A protein surface that mixes acidic side chains, aromatic rings and exposed loop backbone poses an awkward chemical problem: a binder has to cover the rings while compensating every polar group it takes out of water. That is the situation at this site on the self-protective colicin-like immunity protein from Dyadobacter, approached here with an 88-residue helical minibinder. All the structures and outcomes that follow are predictions from models, and none has been checked by experiment.

Target sequence: MVSNLKAQTDNLFQELITLLTAESKFDSYNSQFLQYVQEKHHFIQQNTDEAEVLEAIRGINRYSDEFSFTDINTKKIKVTIDNLYNLANRS

Starting binder: MTPEERLARFVRNKKERLLRDLREGGAVIVSAETAARLIRVVRRLADGGEASELSDEDLRALIRYGAKSGRRNRRMRLDAQAILRARQ

Predicted complex (target, then binder):
Amino acid sequence: MVSNLKAQTDNLFQELITLLTAESKFDSYNSQFLQYVQEKHHFIQQNTDEAEVLEAIRGINRYSDEFSFTDINTKKIKVTIDNLYNLANRS
Amino acid sequence: MTPEERLARFVRNKKERLLRDLREGGAVIVSAETAARLIRVVRRLADGGEASELSDEDLRALIRYGAKSGRRNRRMRLDAQAILRARQ
Repeated sequence: MVSNLKAQTDNLFQELITLLTAESKFDSYNSQFLQYVQEKHHFIQQNTDEAEVLEAIRGINRYSDEFSFTDINTKKIKVTIDNLYNLANRS
Repeated sequence: MTPEERLARFVRNKKERLLRDLREGGAVIVSAETAARLIRVVRRLADGGEASELSDEDLRALIRYGAKSGRRNRRMRLDAQAILRARQ
């Protein structure tokens, strides 16, 4: 098994982006959150500072509270964000 | 998606937070009467009620609370405004 914090974080970001891409088709207001998450993913890929990574993920968590999602994906989105936070907070 | 569907979905998504906030601080933010009304509104929508069935007074309460309770409830305010405007 090859897994590290950065690879696990990238996988969770890609899962979140996939879910939010689908949700933006149902409610275009969610495209703002999708764009924000994509920008933070790109930022984290360019940056190795653990404090800045944690702060970016905290920003995602706070901003997510402004959006609602379909019953199909709402739990998975919440779990994915929680997993990102827990992963970043363990280091 | 209609503003009615978005409003109901938002309230169901945020049900636990909305109820907690209304019980703990709603009377200070708006009024005891308005907070009690909003608790009933949130419960009705969470139980499967339709946002189209909300009265104009219910919608005005949602708008007032959304305006005073910060960015977390902005979507709720906007959708309630859109529903009320469409009725006039």

The starting binder meets the target with helix 1, with helix 5 and with the loop leading into helix 5. Each variant changes the binder and is compared with the baseline, the best design up to that point.

## Variant 1: R74L and R75I

Two neighbouring arginines in helix 5 become aliphatic. R75 rests against the target's Y29, while R74 only grazes it. For this variant, the predicted affinity declines sharply. No reliable bound arrangement emerges, so there are no new contacts to inspect. Losing positive charge near an acidic surface may be responsible, but the two changes cannot be separated.

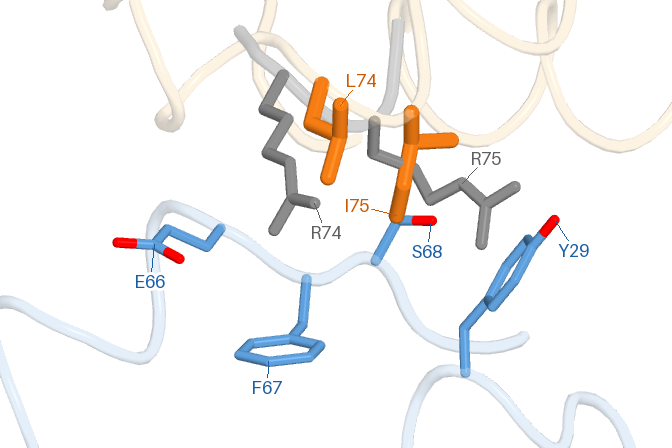
R74L and R75I near target Y29, E66, F67 and S68, with old side chains in gray, new ones in orange and target residues in blue. These views use one predicted model apiece and draw its polar contacts as dashes; only those that persist from model to model count as bonds in the text.

## Variant 2: K14R

K14, in helix 1, lies against the target's D65, forms a salt bridge with it and donates a hydrogen bond to the backbone of target F67. The K14R variant should bind far less tightly than the baseline, and its placement on the target becomes uncertain. Since the charge is retained, I suspect geometry: a broad, flat guanidinium may not fit where lysine's compact ammonium reaches both carboxylate and backbone.

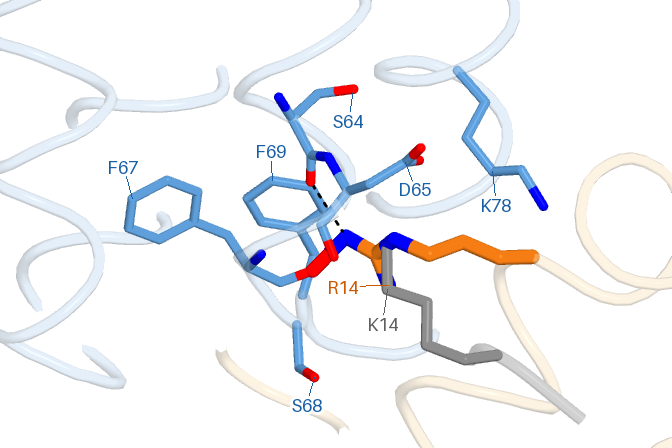
K14R beside the target segment from S64 to F69, and target K78.

## Variant 3: F10E and R17K

Both changes fall in helix 1, where F10 leans on target S68 and R17 lies against target D65 in a salt bridge. Computed for this pair: much weaker binding, with no well-defined complex. Glutamate replaces an aromatic surface with negative charge near the target's acids, and lysine shortens the reach of position 17. Either could be costly.

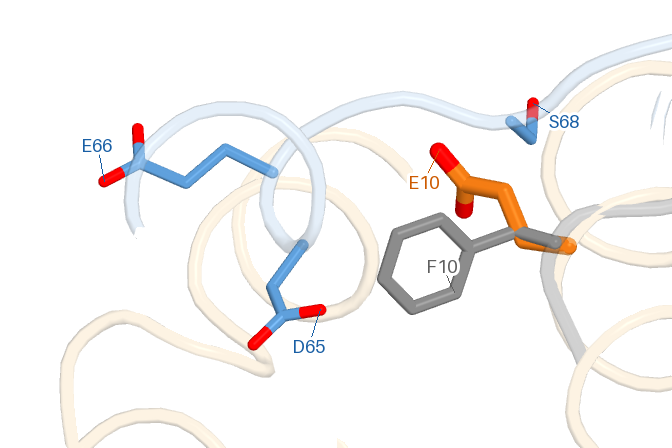
F10E with target D65, E66 and S68.

## Variant 4: R17P

Proline now replaces R17, the helix 1 arginine paired with target D65. So here's the deal with R17P: it is predicted to bind much worse. The binder finds no dependable position. Proline cannot make the salt bridge and lacks the amide hydrogen that a helix uses, so both the contact and its support may suffer.

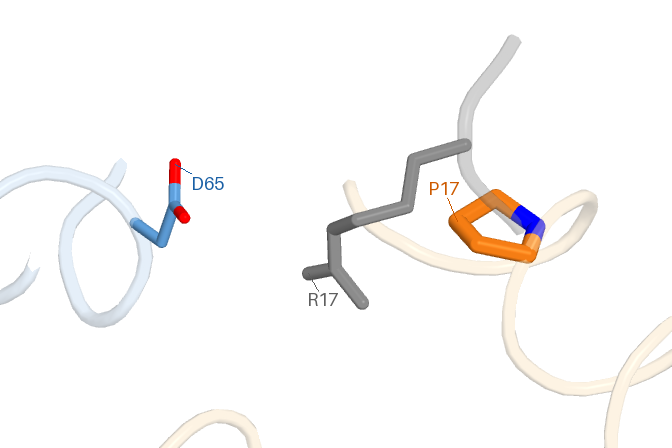
R17P opposite target D65.

## Variant 5: R17K

This time R17 becomes lysine on its own, keeping a positive charge at the position that pairs with target D65. In the R17K variant, the modelled association is much weaker than in the baseline, and no convincing complex forms. This change alone could therefore account for variant 3, leaving the effect of F10E unknown. Arginine's extra reach, or its forked hydrogen-bonding tip, seems to matter beyond its charge.

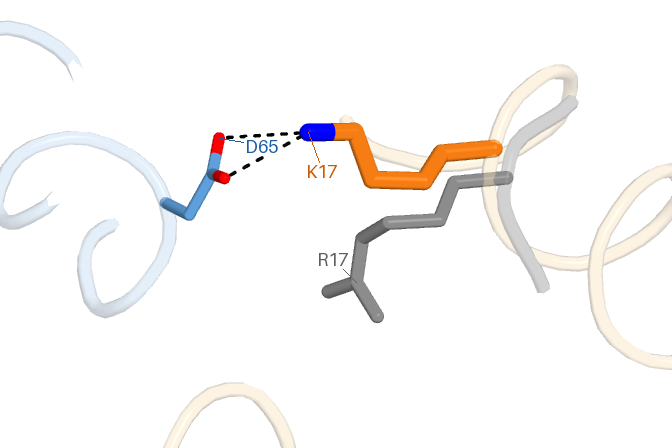
R17K opposite target D65.

## Variant 6: V28R and S69H

The binder's V28 in helix 2 and S69 in helix 4 have no persistent contact with the target. For the V28R and S69H variant, the predicted affinity holds about steady. Neither new side chain engages the target either, which probably explains the tolerance. The changes are not kept, and the starting design remains the baseline.

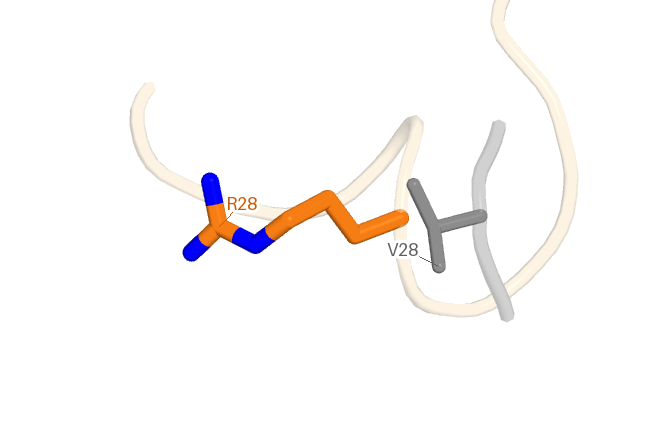
V28R, with no target residue near enough to be drawn.

## Variant 7: R17G

Glycine removes the whole side chain that R17 lays against target D65. The R17G variant should bind far less tightly than the baseline. Its docking is unresolved. Glycine may loosen helix 1, but lysine suits a helix and also does badly, so the simplest shared explanation is loss of the arginine's pairing with the aspartate.

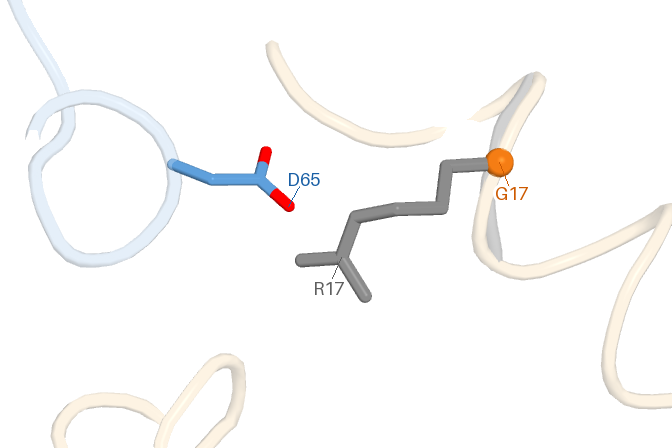
R17G, overlaid on the earlier design's pose, with target D65.

## Variant 8: R9Y and R17I

Two helix 1 arginines give way to uncharged residues: R9, which touches target F69 and T70, and R17, the partner of target D65. Computed for R9Y with R17I: much weaker binding. There is no trustworthy geometry to examine. Given the other replacements of R17, isoleucine could explain the loss, so we learn little about tyrosine at position 9.

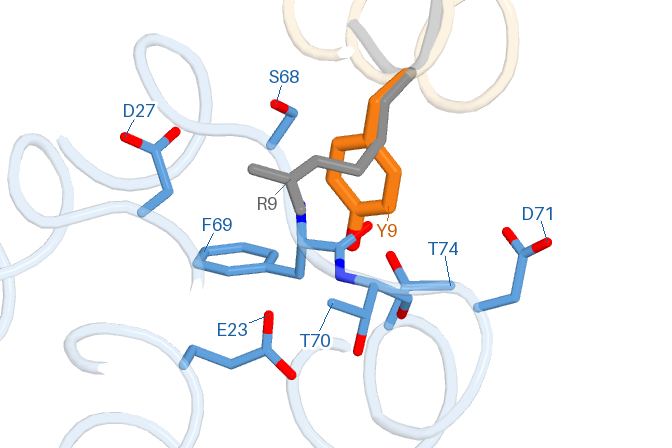
R9Y, overlaid on the earlier design's pose, near target D27, S68, F69 and T70.

## Variant 9: R75H

R75, the helix 5 residue resting on target Y29, becomes histidine. Here's the deal with this one: it is expected to bind better, and it becomes the baseline.

H75 keeps the contact with target Y29, adds one with target F67 and hydrogen-bonds to the backbone of target E66. In helix 1, R6 now meets target D27 and Y29, and R9 also reaches that aspartate. The shorter side chain may let the binder settle more closely against this side of the site.

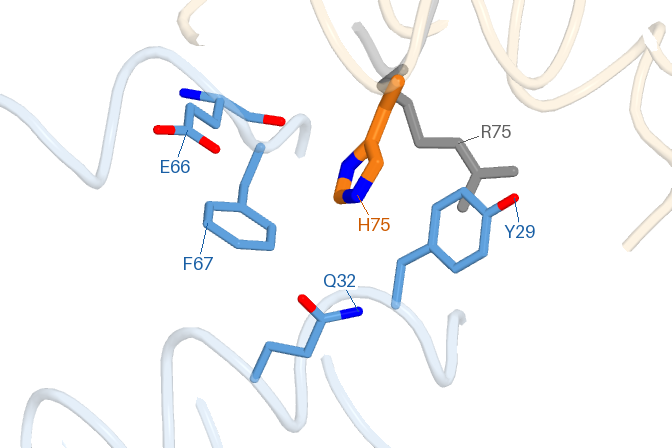
R75H among target Y29, Q32, E66 and F67.

## Variant 10: R74P and D79A

In helix 5 of the new baseline, R74 brushes target Q32 and E66, and D79 hydrogen-bonds to target Y29. With R74P and D79A, the predicted association is much weaker, and the binder cannot be placed reliably. Proline may distort the backbone beside the binder's H75, while alanine cannot accept the tyrosine's hydrogen bond. Their shares of the loss are unknown.

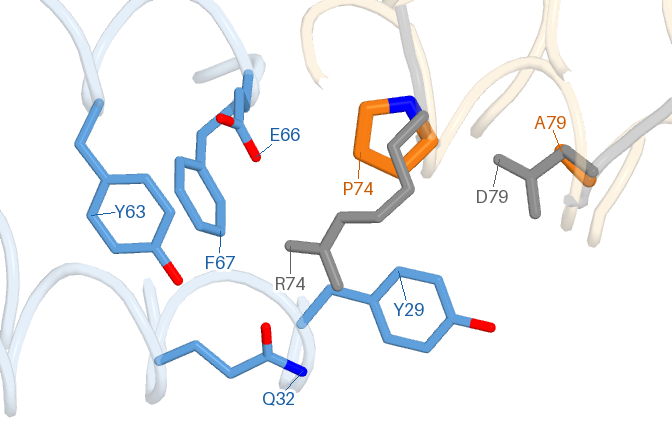
R74P and D79A with target Y29, Q32, Y63, E66 and F67.

## Variant 11: R6W

Tryptophan replaces R6 in helix 1, which lies against target D27 and Y29. For the R6W variant, the computed affinity falls steeply, leaving no clear binding mode. Arginine can offer a flexible stem to a ring and positive charge to an acid. A rigid, neutral indole plausibly suits this mixed spot less well.

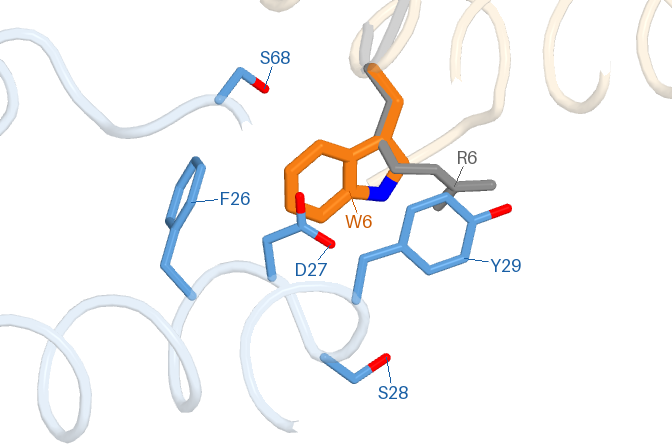
R6W, overlaid on the earlier design's pose, near target F26, D27 and Y29.

## Variant 12: M1V and H75S

The binder's N-terminal M1 only skims target F26, while H75 contacts target Y29 and F67 and the backbone of E66. The M1V and H75S variant should bind more tightly than the baseline, and both changes are carried forward.

V1 sits against target F26 and D27, and S75 retains only the contact with target Y29. The binder's R6 trades its packing against target D27 for a salt bridge, while R9 loses its contact with that aspartate and a hydrogen bond to the backbone of target S68. Better N-terminal packing or less crowding at position 75 could explain the gain; this comparison cannot distinguish them.

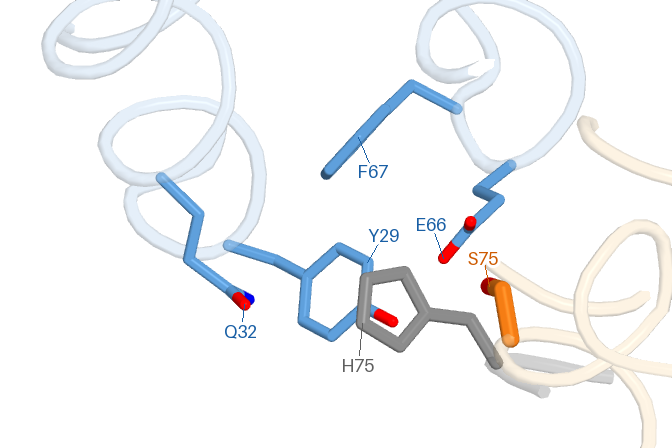
H75S with target Y29, Q32, E66 and F67.

## Variant 13: S75H

S75, touching target Y29, reverts to histidine while the binder keeps V1. Computed for S75H: much weaker binding. Yet H75 regains target F67 alongside Y29, and the binder's R9 returns to target D27, so the contacts do not explain the loss. The comparison does isolate position 75: in this background, the prediction strongly favors serine.

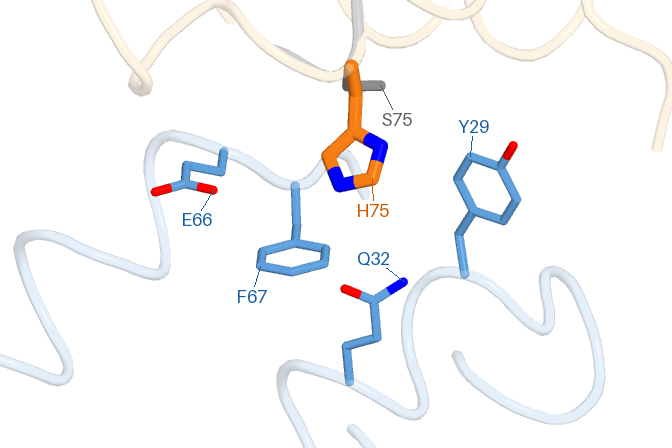
S75H with target Y29, Q32, E66 and F67.

## Variant 14: A32P

A32 lies in helix 3 and makes no lasting contact with the target. In the A32P variant, the modelled association is weaker than in the baseline. The proline does not engage the target either. Any effect is presumably indirect, through the binder's backbone, as the contacts offer no explanation.

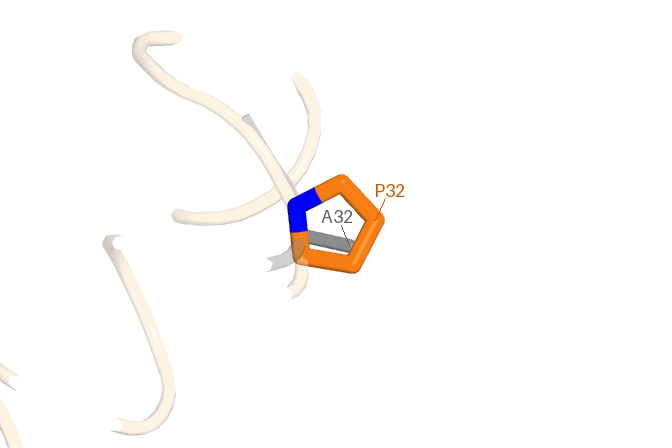
A32P, with no target residue close enough to show.

## Variant 15: V28E and S75H

Histidine again replaces S75 at target Y29, now together with glutamate at V28, a helix 2 position off the interface. The story with this pair is that it should bind much worse.

H75 touches target Y29 and F67 and hydrogen-bonds to the backbone of target E66. Meanwhile, target D27 loses its contact with the binder's V1 and its salt bridge with R6. Those losses may contribute, but S75H alone is already costly on this baseline, so V28E cannot be blamed.

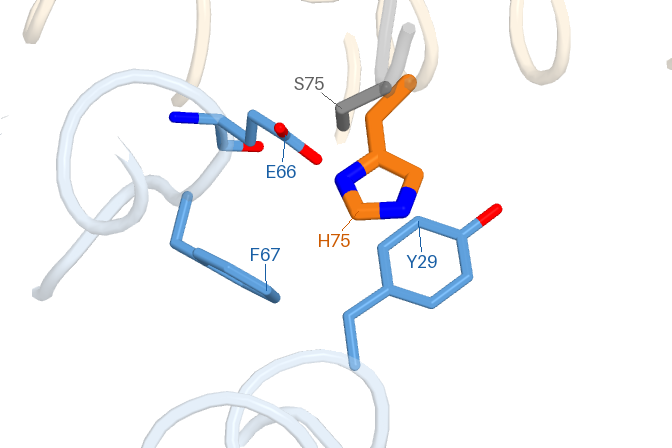
S75H near target Y29, E66 and F67.

## Variant 16: N13Q and S75H

N13 in helix 1 rests on target S68 and hydrogen-bonds to target T74 and the backbone of F69. It gains a methylene, while S75, against target Y29, becomes histidine. For this variant, the predicted affinity is about unchanged, and the baseline stays.

Q13 gives up target T74 but keeps the other contacts, and H75 meets target Y29, F67 and the E66 backbone. The binder's K14 and R17 gain salt bridges to target D65 relative to the baseline, and K14 also bonds to that residue's backbone. Since S75H alone does so poorly here, glutamine appears to compensate, perhaps by seating helix 1 better against the aspartate.

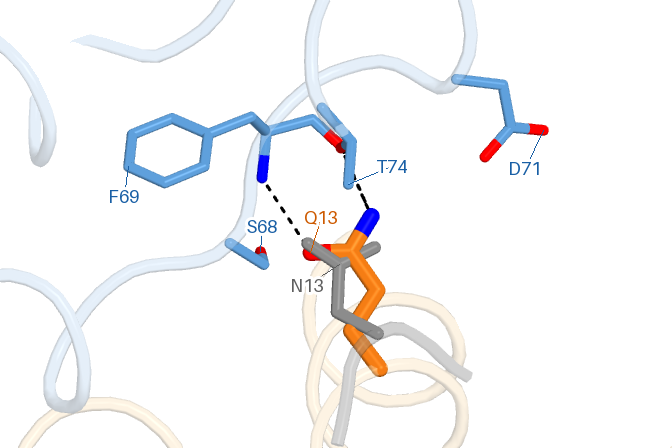
N13Q beside target S68, F69, D71 and T74.

## Variant 17: R72N

R72, in the loop before helix 5, lies against target D65 in the current baseline. The R72N variant should bind far less tightly, and it has no settled position on the target. Short, neutral asparagine probably cannot replace either the reach or the positive charge that arginine brings to this acidic patch.

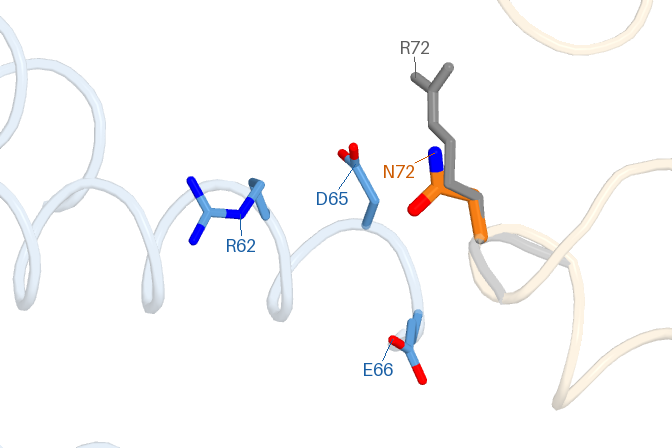
R72N, overlaid on the earlier design's pose, with target R62, D65 and E66.

## Variant 18: N13Q and A32P

Glutamine replaces N13, which contacts target S68, F69 and T74, and proline replaces A32, off the interface in helix 3. Computed for N13Q with A32P: tighter binding. Both changes enter the baseline.

Q13 again keeps target S68 and the F69 backbone while releasing T74. The binder's K14 again picks up a salt bridge and a backbone hydrogen bond with target D65, and R12 forms a salt bridge with target D71. Because A32P alone is unfavorable, glutamine is the likely source of the gain, perhaps through a small adjustment of helix 1. Whether proline helps in its company remains open.

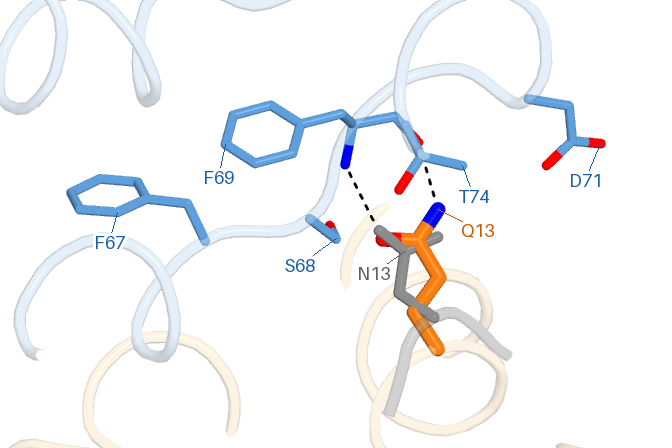
N13Q with target F67, S68, F69, D71 and T74.

## Variant 19: R9E and R17A

In helix 1, R9 now lies against target F26 and S68, and R17 pairs with target D65. In the R9E and R17A variant, the predicted association is much weaker, with no credible docking, and neither change is kept. Losing R17 may be enough, as in earlier variants, although a new carboxylate facing an acidic target could add repulsion.

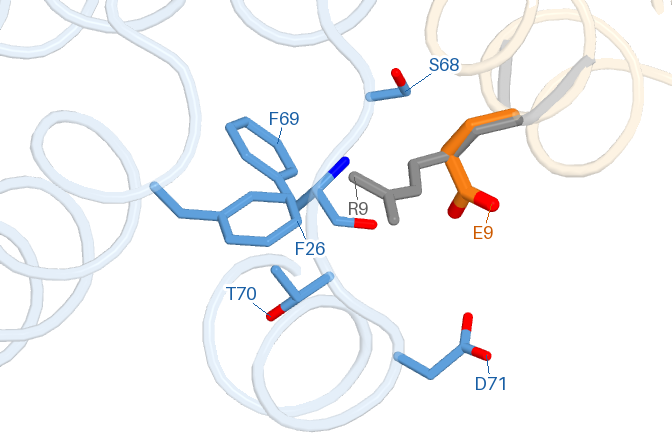
R9E, overlaid on the earlier design's pose, near target F26, S68, F69, T70 and D71.

## The resulting design and what the target wants

The best design is variant 18, which carries M1V, N13Q, A32P and R75S relative to the start. It is predicted to bind far better than the starting binder, and its interface is modelled with confidence.

Final binder: VTPEERLARFVRQKKERLLRDLREGGAVIVSPETAARLIRVVRRLADGGEASELSDEDLRALIRYGAKSGRRNRSMRLDAQAILRARQ

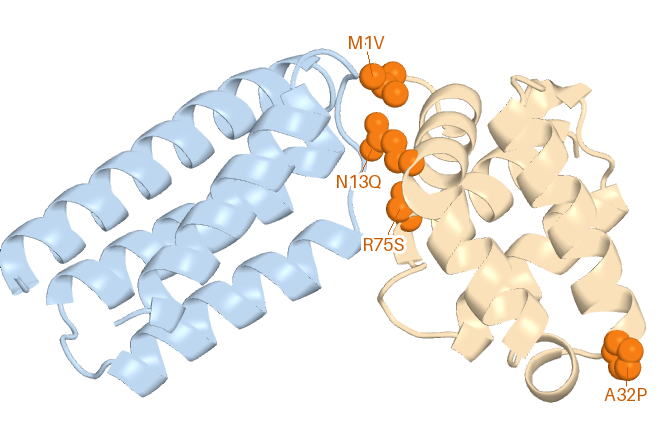
The whole final complex, with the target in pale blue, the binder in pale orange and side chains that differ from the start as orange spheres.

The predictions favor precisely shaped positive groups around the target's D65 and E66. On the binder, that means lysine at 14, reaching both the aspartate and nearby backbone, and arginines at 17 and 72. The binder's R71 pairs with target E66 and R12 with target D71, though neither is tested by substitution.

Along the target's S68 and F69, the models favor glutamine at binder position 13 for its hydrogen bond to backbone and its apparent effect on neighbouring salt bridges, at least in the combinations tried. The binder's R9 and F10 supply packing, but neither is changed alone. At the patch formed by target F26, D27 and Y29, the preferred binder combination is valine at 1, arginine at 6 and a small serine at 75. Histidine at 75 improves on the original arginine, but how it fares depends on the rest of the sequence.

The changes to avoid, on these predictions, are swapping lysine and arginine at binder positions 14 or 17, removing charge from around target D65, putting a bulky aromatic at binder position 6, and combining proline at 74 with loss of the binder's D79. Extra contacts alone are a poor guide here, and a change that is costly by itself can still belong to a better combination.